Designing a nanobody against ribonuclease BN

The target is ribonuclease BN from Metallosphaera tengchongensis, possibly a single domain of it: MLNFDNMIWNKLVVYLDLRMKGKKVSFLNLGSSLGISDKSNKLNAIVFTISENENIDLNKVIEVLSFAKTMRIEALMAIVDKYGDITYYNLEEISLHK

The starting nanobody and first reference, numbered sequentially along its chain: QVQLVESGGGLVRTGGSLRLSCAASGSTSGIKYVKWYRQAPGLQREWIATILRSGFVVYASSVEGRFTGSRENEETVYLYLNNLEPEDTAVYYCEVKLLGQEPTYWGQGTQVTVSS

Co-folded model of the target and the binder:
């Protein structure tokens, strides 16, 4: 069934891109996020997905960074433009602390 | 000395439910986060849920929708296991981080057995 939530579209586009790159990908219940796992099914990274012109919800970014720190994994942000092209950025908790 | 006590495991039929608990005693610091894991015979330990400092819970996709984590207070967390299947049979562990302390603490594990 179609869902018009922006998080679903962003997740699907990024999911497919990561799968084409050979990554083991799962959906996470943390906002618009995906998990990347190694061949042992151990989680290695969390990817927060967002549309190019979407306002960033800083509370969600903080939750993603808190989870990544807790799990000792990488945190990435994937920005999806209107054509479905994706740019990946490394998120770091240090850049968000004051 | 901090002691971590896991409990709530047992034998249950397919479709059944259990509530696991993870309690830290001997500490005045309070729980910063809890990670839940399970290990089935002959398999590697699998992460299944993380309860963050805020109380928000992140689940592995294998249990999402069936398991619910919650923080009861500064010393105790629960993991509700619903709609259990034989594949959920494992020893369940919690790993606890306490505020202001460097090491994490592990429980001895609690056995969950799901009969078909």
């Amino acid at each position: 069934m179609l869902n018009f939530d922006n998080m679903i579209w962003n997740k699907l586009v990024v999911y497919l891109d990561l799968r084409m790159k050979g990554k083991k990908v799962s959906f996470l219940n943390l906002g618009s996020s995906l998990g990347i796992s190694d061949k042992s099914n151990k989680l290695n990274a969390i990817v927060f997905t967002i549309s190019e012109n979407e306002n960033i919800d800083l509370n969600k970014v903080i939750e993603v960074l808190s989870f990544a720190k807790t799990m000792r994994i990488e945190a990435l942000m994937a920005i999806v433009d209107k054509y479905g092209d994706i740019t990946y950025y490394n998120l770091e908790e240090i850049s968000l602390h004051k | 000395q901090v002691q971590l006590v896991e409990s709530g495991g047992g034998l249950v039929r397919t479709g059944g439910s259990l509530r696991l608990s993870c309690a830290a005693s001997g500490s005045t610091s309070g729980i910063k986060y809890v990670k839940w894991y399970r290990q089935a015979p002959g398999l590697q330990r699998e992460w299944i849920a993380t309860i963050l400092r805020s109380g928000f819970v992140v689940y592995a996709s294998s249990v999402e929708g069936r398991f619910t984590g919650s923080r009861e207070n500064e010393e105790t967390v629960y993991l509700y296991l619903n709609n259990l299947e034989p594949e959920d049979t494992a020893v369940y562990y919690c790993e606890v981080k306490l505020l202001g302390q460097e090491p994490t603490y592990w429980g001895q594990g609690t056995q969950v057995t799901v009969s078909s």

Every structure and outcome here is a computed prediction, and no binding has been measured.

1. What happens with phenylalanine in place of Tyr33, glutamate in place of Leu52, alanine in place of Val57 and proline in place of Tyr59? The binder's Tyr33 and Leu52 rest on target Thr70, Leu52 also meets target Phe67, and the backbones of Val57 and Tyr59 hydrogen-bond to target Asn29. The combination is predicted to be strongly deleterious, and no reliable binding pose emerges. A charge beside a hydrophobic surface or proline's missing backbone NH could be responsible, but the effects cannot be separated.

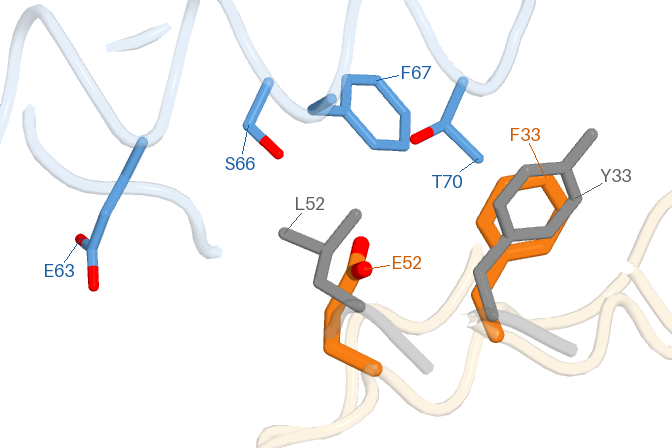
Glutamate in place of Leu52 and phenylalanine in place of Tyr33, laid onto the reference pose, with old side chains gray, new ones orange and target Glu63, Ser66, Phe67 and Thr70 blue. Throughout, dashed lines are the polar contacts of just the one model drawn; the description keeps to bonds found in a majority of the models.

2. Does arginine in place of Glu102 matter, given that this binder residue in CDR3 has no lasting contact with the target? The charge reversal is predicted to be neutral, so the reference stays. The arginine finds no partner either, which probably explains the indifference.

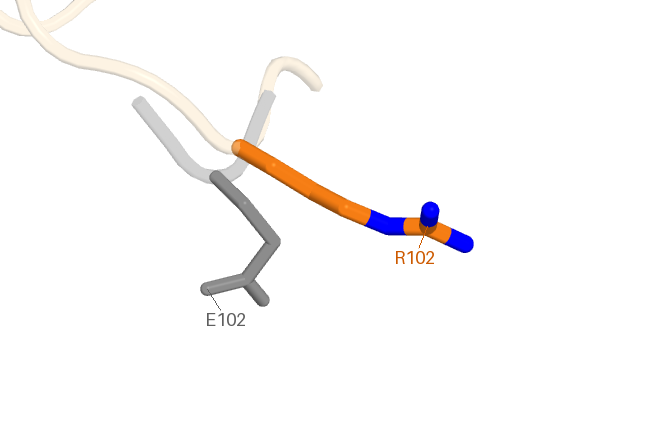
Arginine in place of Glu102, with no target residue near enough to draw.

3. How does the binder fare with asparagine in place of Tyr33, the CDR1 residue lying against target Thr70? This mutation is predicted to be strongly deleterious and is dropped. The nanobody can no longer be placed with confidence, suggesting that the starting interface depends on support from the aromatic side chain.

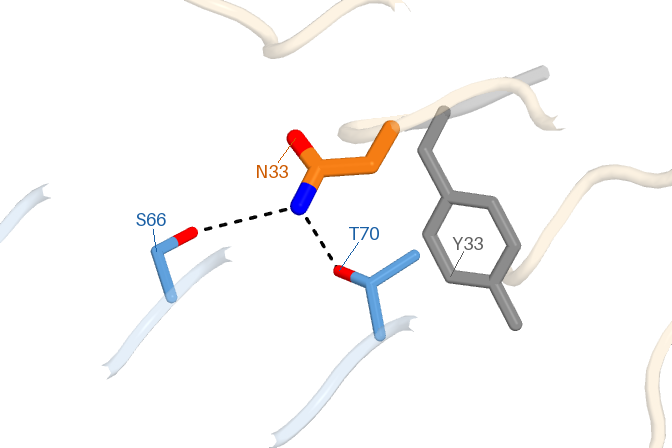
Asparagine in place of Tyr33, beside target Ser66 and Thr70.

4. What follows from serine in place of Phe56, whose ring in the binder's CDR2 leans on target Leu30? The mutation is predicted to be beneficial, and this design becomes the reference. Ser56 hydrogen-bonds to Glu63 on a target helix. A hydroxyl is a natural partner for a carboxylate, and it appears to suit this spot better than a hydrophobic ring.

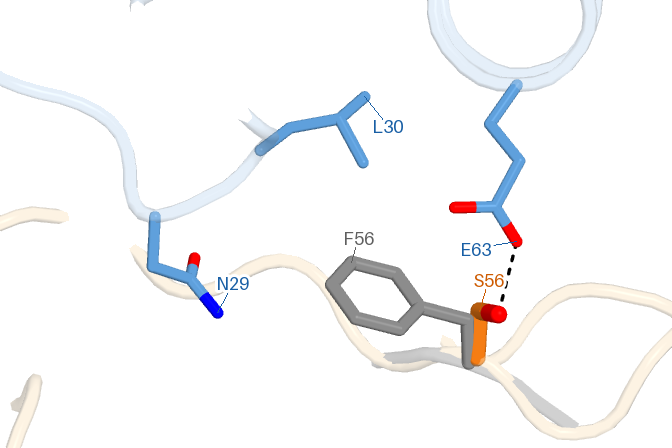
Serine in place of Phe56, with target Asn29, Leu30 and Glu63.

5. What does isoleucine in place of Thr50 do, where the binder's CDR2 meets target Phe67 and Met71? It is predicted to be strongly deleterious and is not kept. No dependable pose remains. Although the neighbours are hydrophobic, the site may be closely matched to threonine's size and shape.

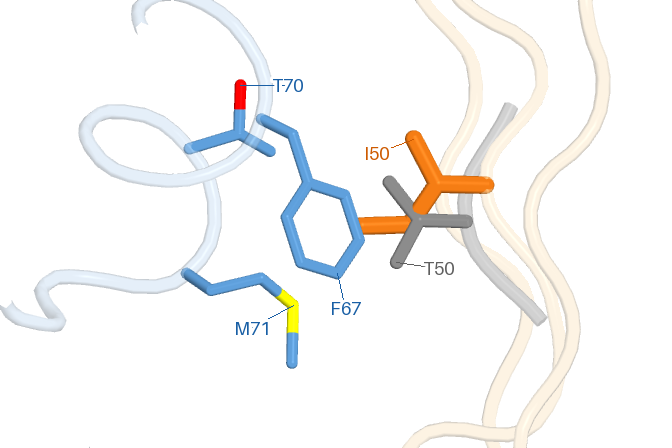
Isoleucine in place of Thr50, facing target Phe67, Thr70 and Met71.

6. Is anything changed by phenylalanine in place of Arg53, a binder CDR2 residue with no regular target partner? The prediction is a strongly deleterious effect, so arginine stays. The phenylalanine does not engage the target either, and the contacts leave this result unexplained.

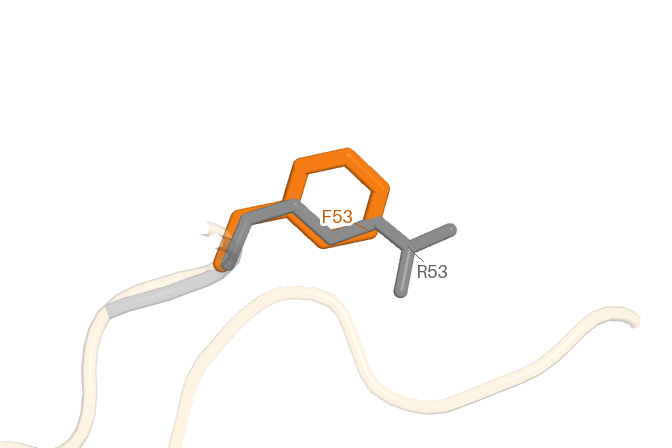
Phenylalanine in place of Arg53, with no target residue in drawing range.

7. What about glutamate in place of Lys97, which sits in the binder's CDR3 without a settled target contact? This reversal is predicted to be beneficial and joins Ser56 in the reference. Glu97 hydrogen-bonds to target Thr70, whose hydroxyl can donate to a carboxylate, and binder Tyr33 now also reaches target Ser66. These gains seem to outweigh a new approach between the positive charges of binder Lys32 and target Lys69.

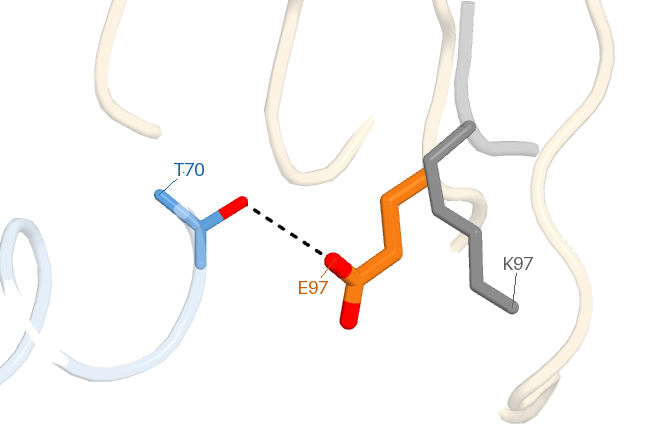
Glutamate in place of Lys97, next to target Thr70.

8. How does glutamate in place of Gln101 compare, at another binder CDR3 position lacking a persistent contact? It is predicted to be neutral, and the reference is unchanged. The new carboxylate gains no target partner, so extra negative charge alone seems to offer little.

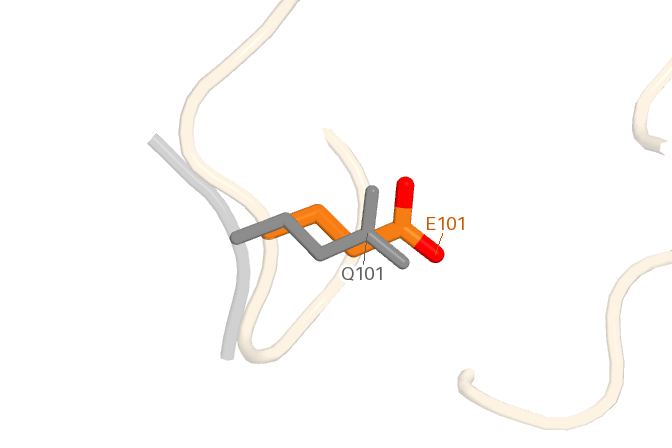
Glutamate in place of Gln101, with no target residue close enough to show.

9. What results from combining asparagine in place of Tyr33, threonine in place of Ser56, glutamate in place of Gln101 and arginine in place of Glu102? Binder Tyr33 touches target Ser66 and Thr70, Ser56 bonds to target Glu63, and the other two have no stable contacts. Together they are predicted to be beneficial, and all four enter the reference. Asn33 still meets target Thr70, Thr56 both bonds to and nestles against target Glu63, and Glu101 and Arg102 stay unengaged. Threonine's added methyl may help, though no single mutation can be credited. Asn33, so costly in the starting design, is perhaps tolerated because binder positions 56 and 97 now provide other anchors.

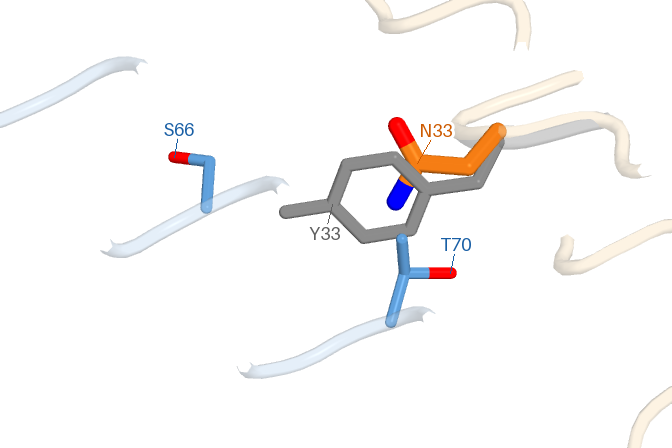
Asparagine in place of Tyr33, shown with target Ser66 and Thr70.

10. What is the effect of serine in place of Thr50, removing a methyl from the binder residue that rests on target Phe67? This small mutation is predicted to be strongly deleterious and is discarded. Ser50 still touches the same ring, so the contacts give no clear cause. The methyl may fill space or steady the binder's strand.

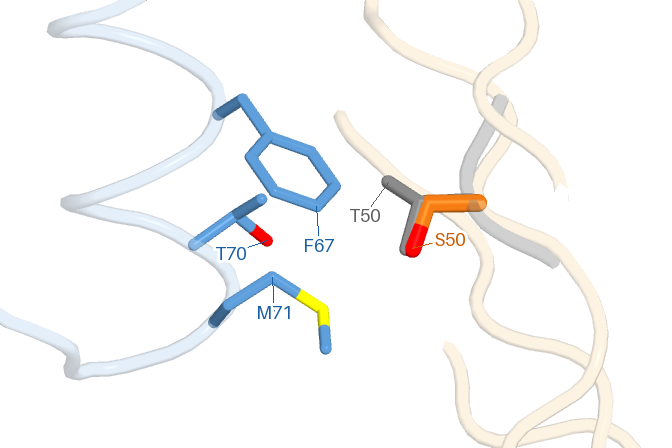
Serine in place of Thr50, near target Phe67, Thr70 and Met71.

11. How does leucine in place of Asn33 affect the binder where it meets target Thr70? The design is predicted to be deleterious, and Asn33 remains. Leu33 keeps that contact, but binder Lys35 stops packing against target Thr70, and binder Glu95 loses its salt bridge to target Arg72. The cost therefore seems to come from disturbing nearby interactions.

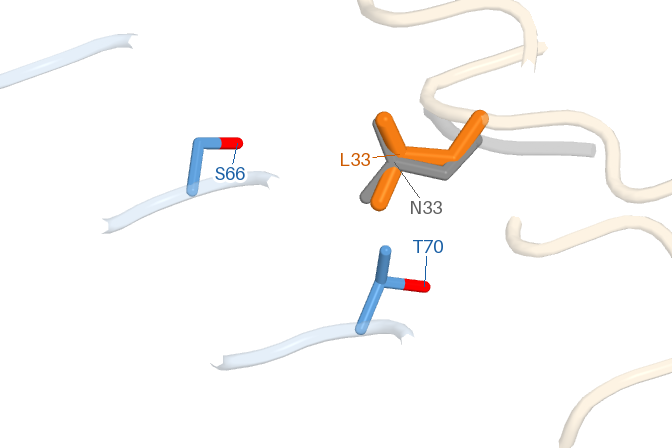
Leucine in place of Asn33, alongside target Ser66 and Thr70.

12. What if the binder carries asparagine in place of Thr50, offering target Phe67 a different polar neighbour? The mutation is predicted to be strongly deleterious and is left behind. Asn50 still meets the ring, but the binder's framework loses the contacts of Trp47 with target Leu43 and of Glu64 with target Asn29. Binder Lys35 also moves away from the like charge of target Arg72. The differently shaped amide may shift how the whole nanobody sits.

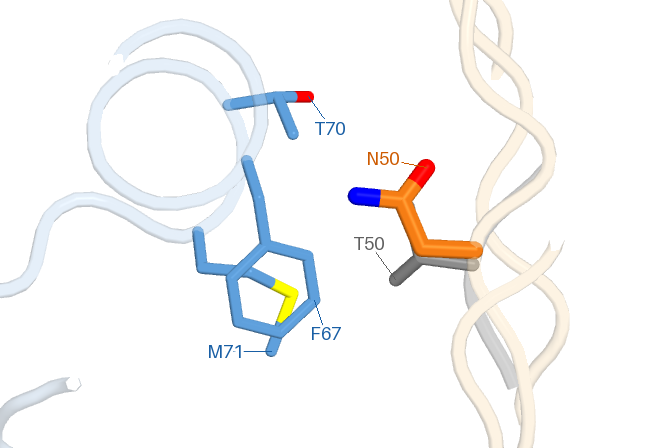
Asparagine in place of Thr50, with target Phe67, Thr70 and Met71.

13. Does serine in place of Thr104 make a difference, where the binder's CDR3 only grazes target Arg72? The predicted effect is neutral, and the reference holds. Ser104 lacks even that light contact, which suggests it contributes little.

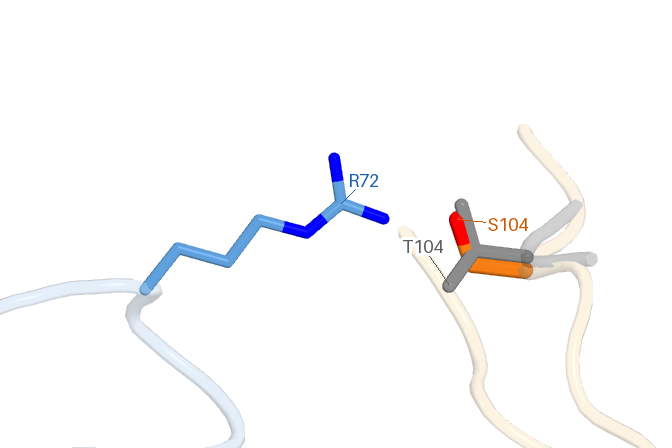
Serine in place of Thr104, near target Arg72.

14. How does a design fare with aspartate in place of Asn33, tyrosine in place of Thr50, tryptophan in place of Val58 and leucine in place of Thr104? On the target, the first of these binder residues touches Thr70, the second Phe67, the third Leu28, Leu30 and Phe67, and the fourth brushes Arg72. The set is predicted to be strongly deleterious and is not adopted. No trustworthy pose is found. Two large rings may crowd target Phe67, though the blame cannot be assigned.

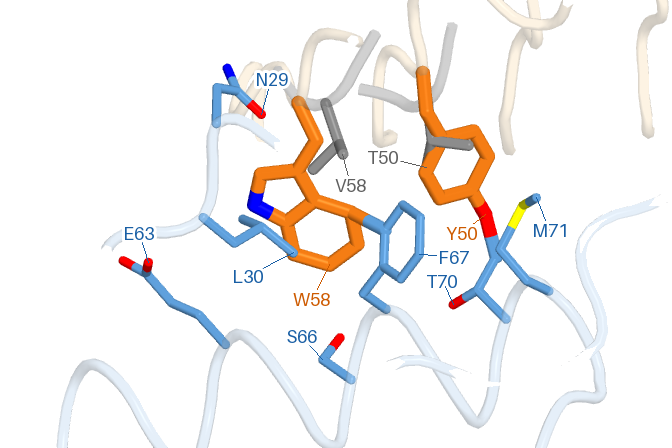
Tryptophan in place of Val58 and tyrosine in place of Thr50, among target residues including Leu30, Phe67 and Met71.

15. What comes of isoleucine in place of Thr28, tyrosine in place of Ser29, proline in place of Arg53 and serine in place of Thr104? Among these binder residues, only Thr104 has even a faint contact, with target Arg72. This design is predicted to be strongly deleterious, and the reference stands. Pro53 skims target Ser66 and the others are unengaged, while binder Glu95 and Glu97 lose their bonds to target Arg72 and Thr70, respectively. Since Ser104 alone is neutral, altered CDR1 or CDR2 shape is a plausible cause.

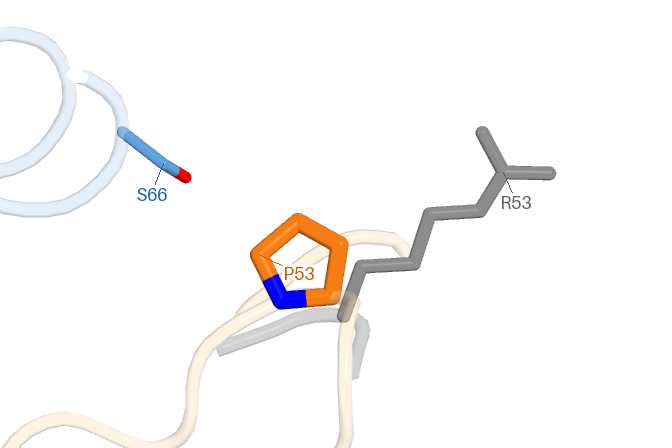
Proline in place of Arg53, beside target Ser66.

16. What happens with asparagine in place of Val58, the binder residue tucked against target Leu28, Leu30 and Phe67? It is predicted to be strongly deleterious, so valine stays. The complex is no longer modelled with confidence, probably because an amide gives up water here without finding hydrogen-bond partners among these hydrophobic side chains.

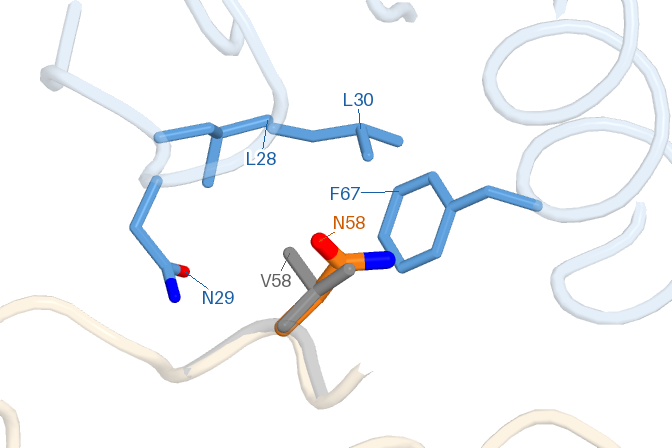
Asparagine in place of Val58, laid onto the reference pose, with target Leu28, Asn29, Leu30 and Phe67.

Design 9 is the best overall, with a confidently modelled interface and a large predicted gain over the start. It carries Asn33, Thr56, Glu97, Glu101 and Arg102.

Its sequence is: QVQLVESGGGLVRTGGSLRLSCAASGSTSGIKNVKWYRQAPGLQREWIATILRSGTVVYASSVEGRFTGSRENEETVYLYLNNLEPEDTAVYYCEVELLGERPTYWGQGTQVTVSS

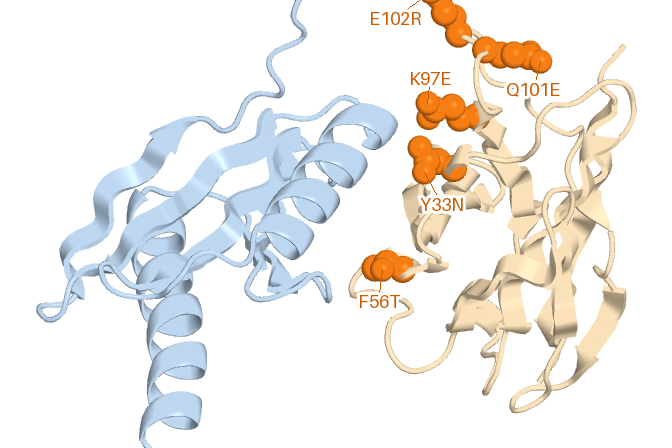
The final complex, with the target pale blue, the binder pale orange and side chains that differ from the start as orange spheres.

The predictions favor a closely fitted core over the target's hydrophobic Leu28, Leu30, Leu43, Phe67 and Met71. The binder covers this patch with Trp47, Thr50, Leu52 and Val58. Position 58 appears to need a compact hydrophobic side chain, and position 50 prefers threonine even to its near relatives. The backbones of binder Val57 and Tyr59 hold target Asn29.

Around that core, the predictions favor polar residues with definite partners: a small hydroxyl side chain at binder position 56 for target Glu63, glutamate at 97 for target Thr70, and glutamate at 95 for target Arg72. Binder Ser54 also bonds to target Glu63, and Lys35 to the backbone of target Thr70. Binder position 33 depends on context, with tyrosine preferred to asparagine at the start and asparagine preferred to leucine later.

The predictions disfavor an amide at binder position 58, replacing Thr50, and mutations that loosen the bonds made by Glu95 and Glu97. Binder positions 101, 102 and 104 tolerate the single mutations tried, but Arg53 is best kept, since even a residue without a lasting target contact can matter to predicted binding.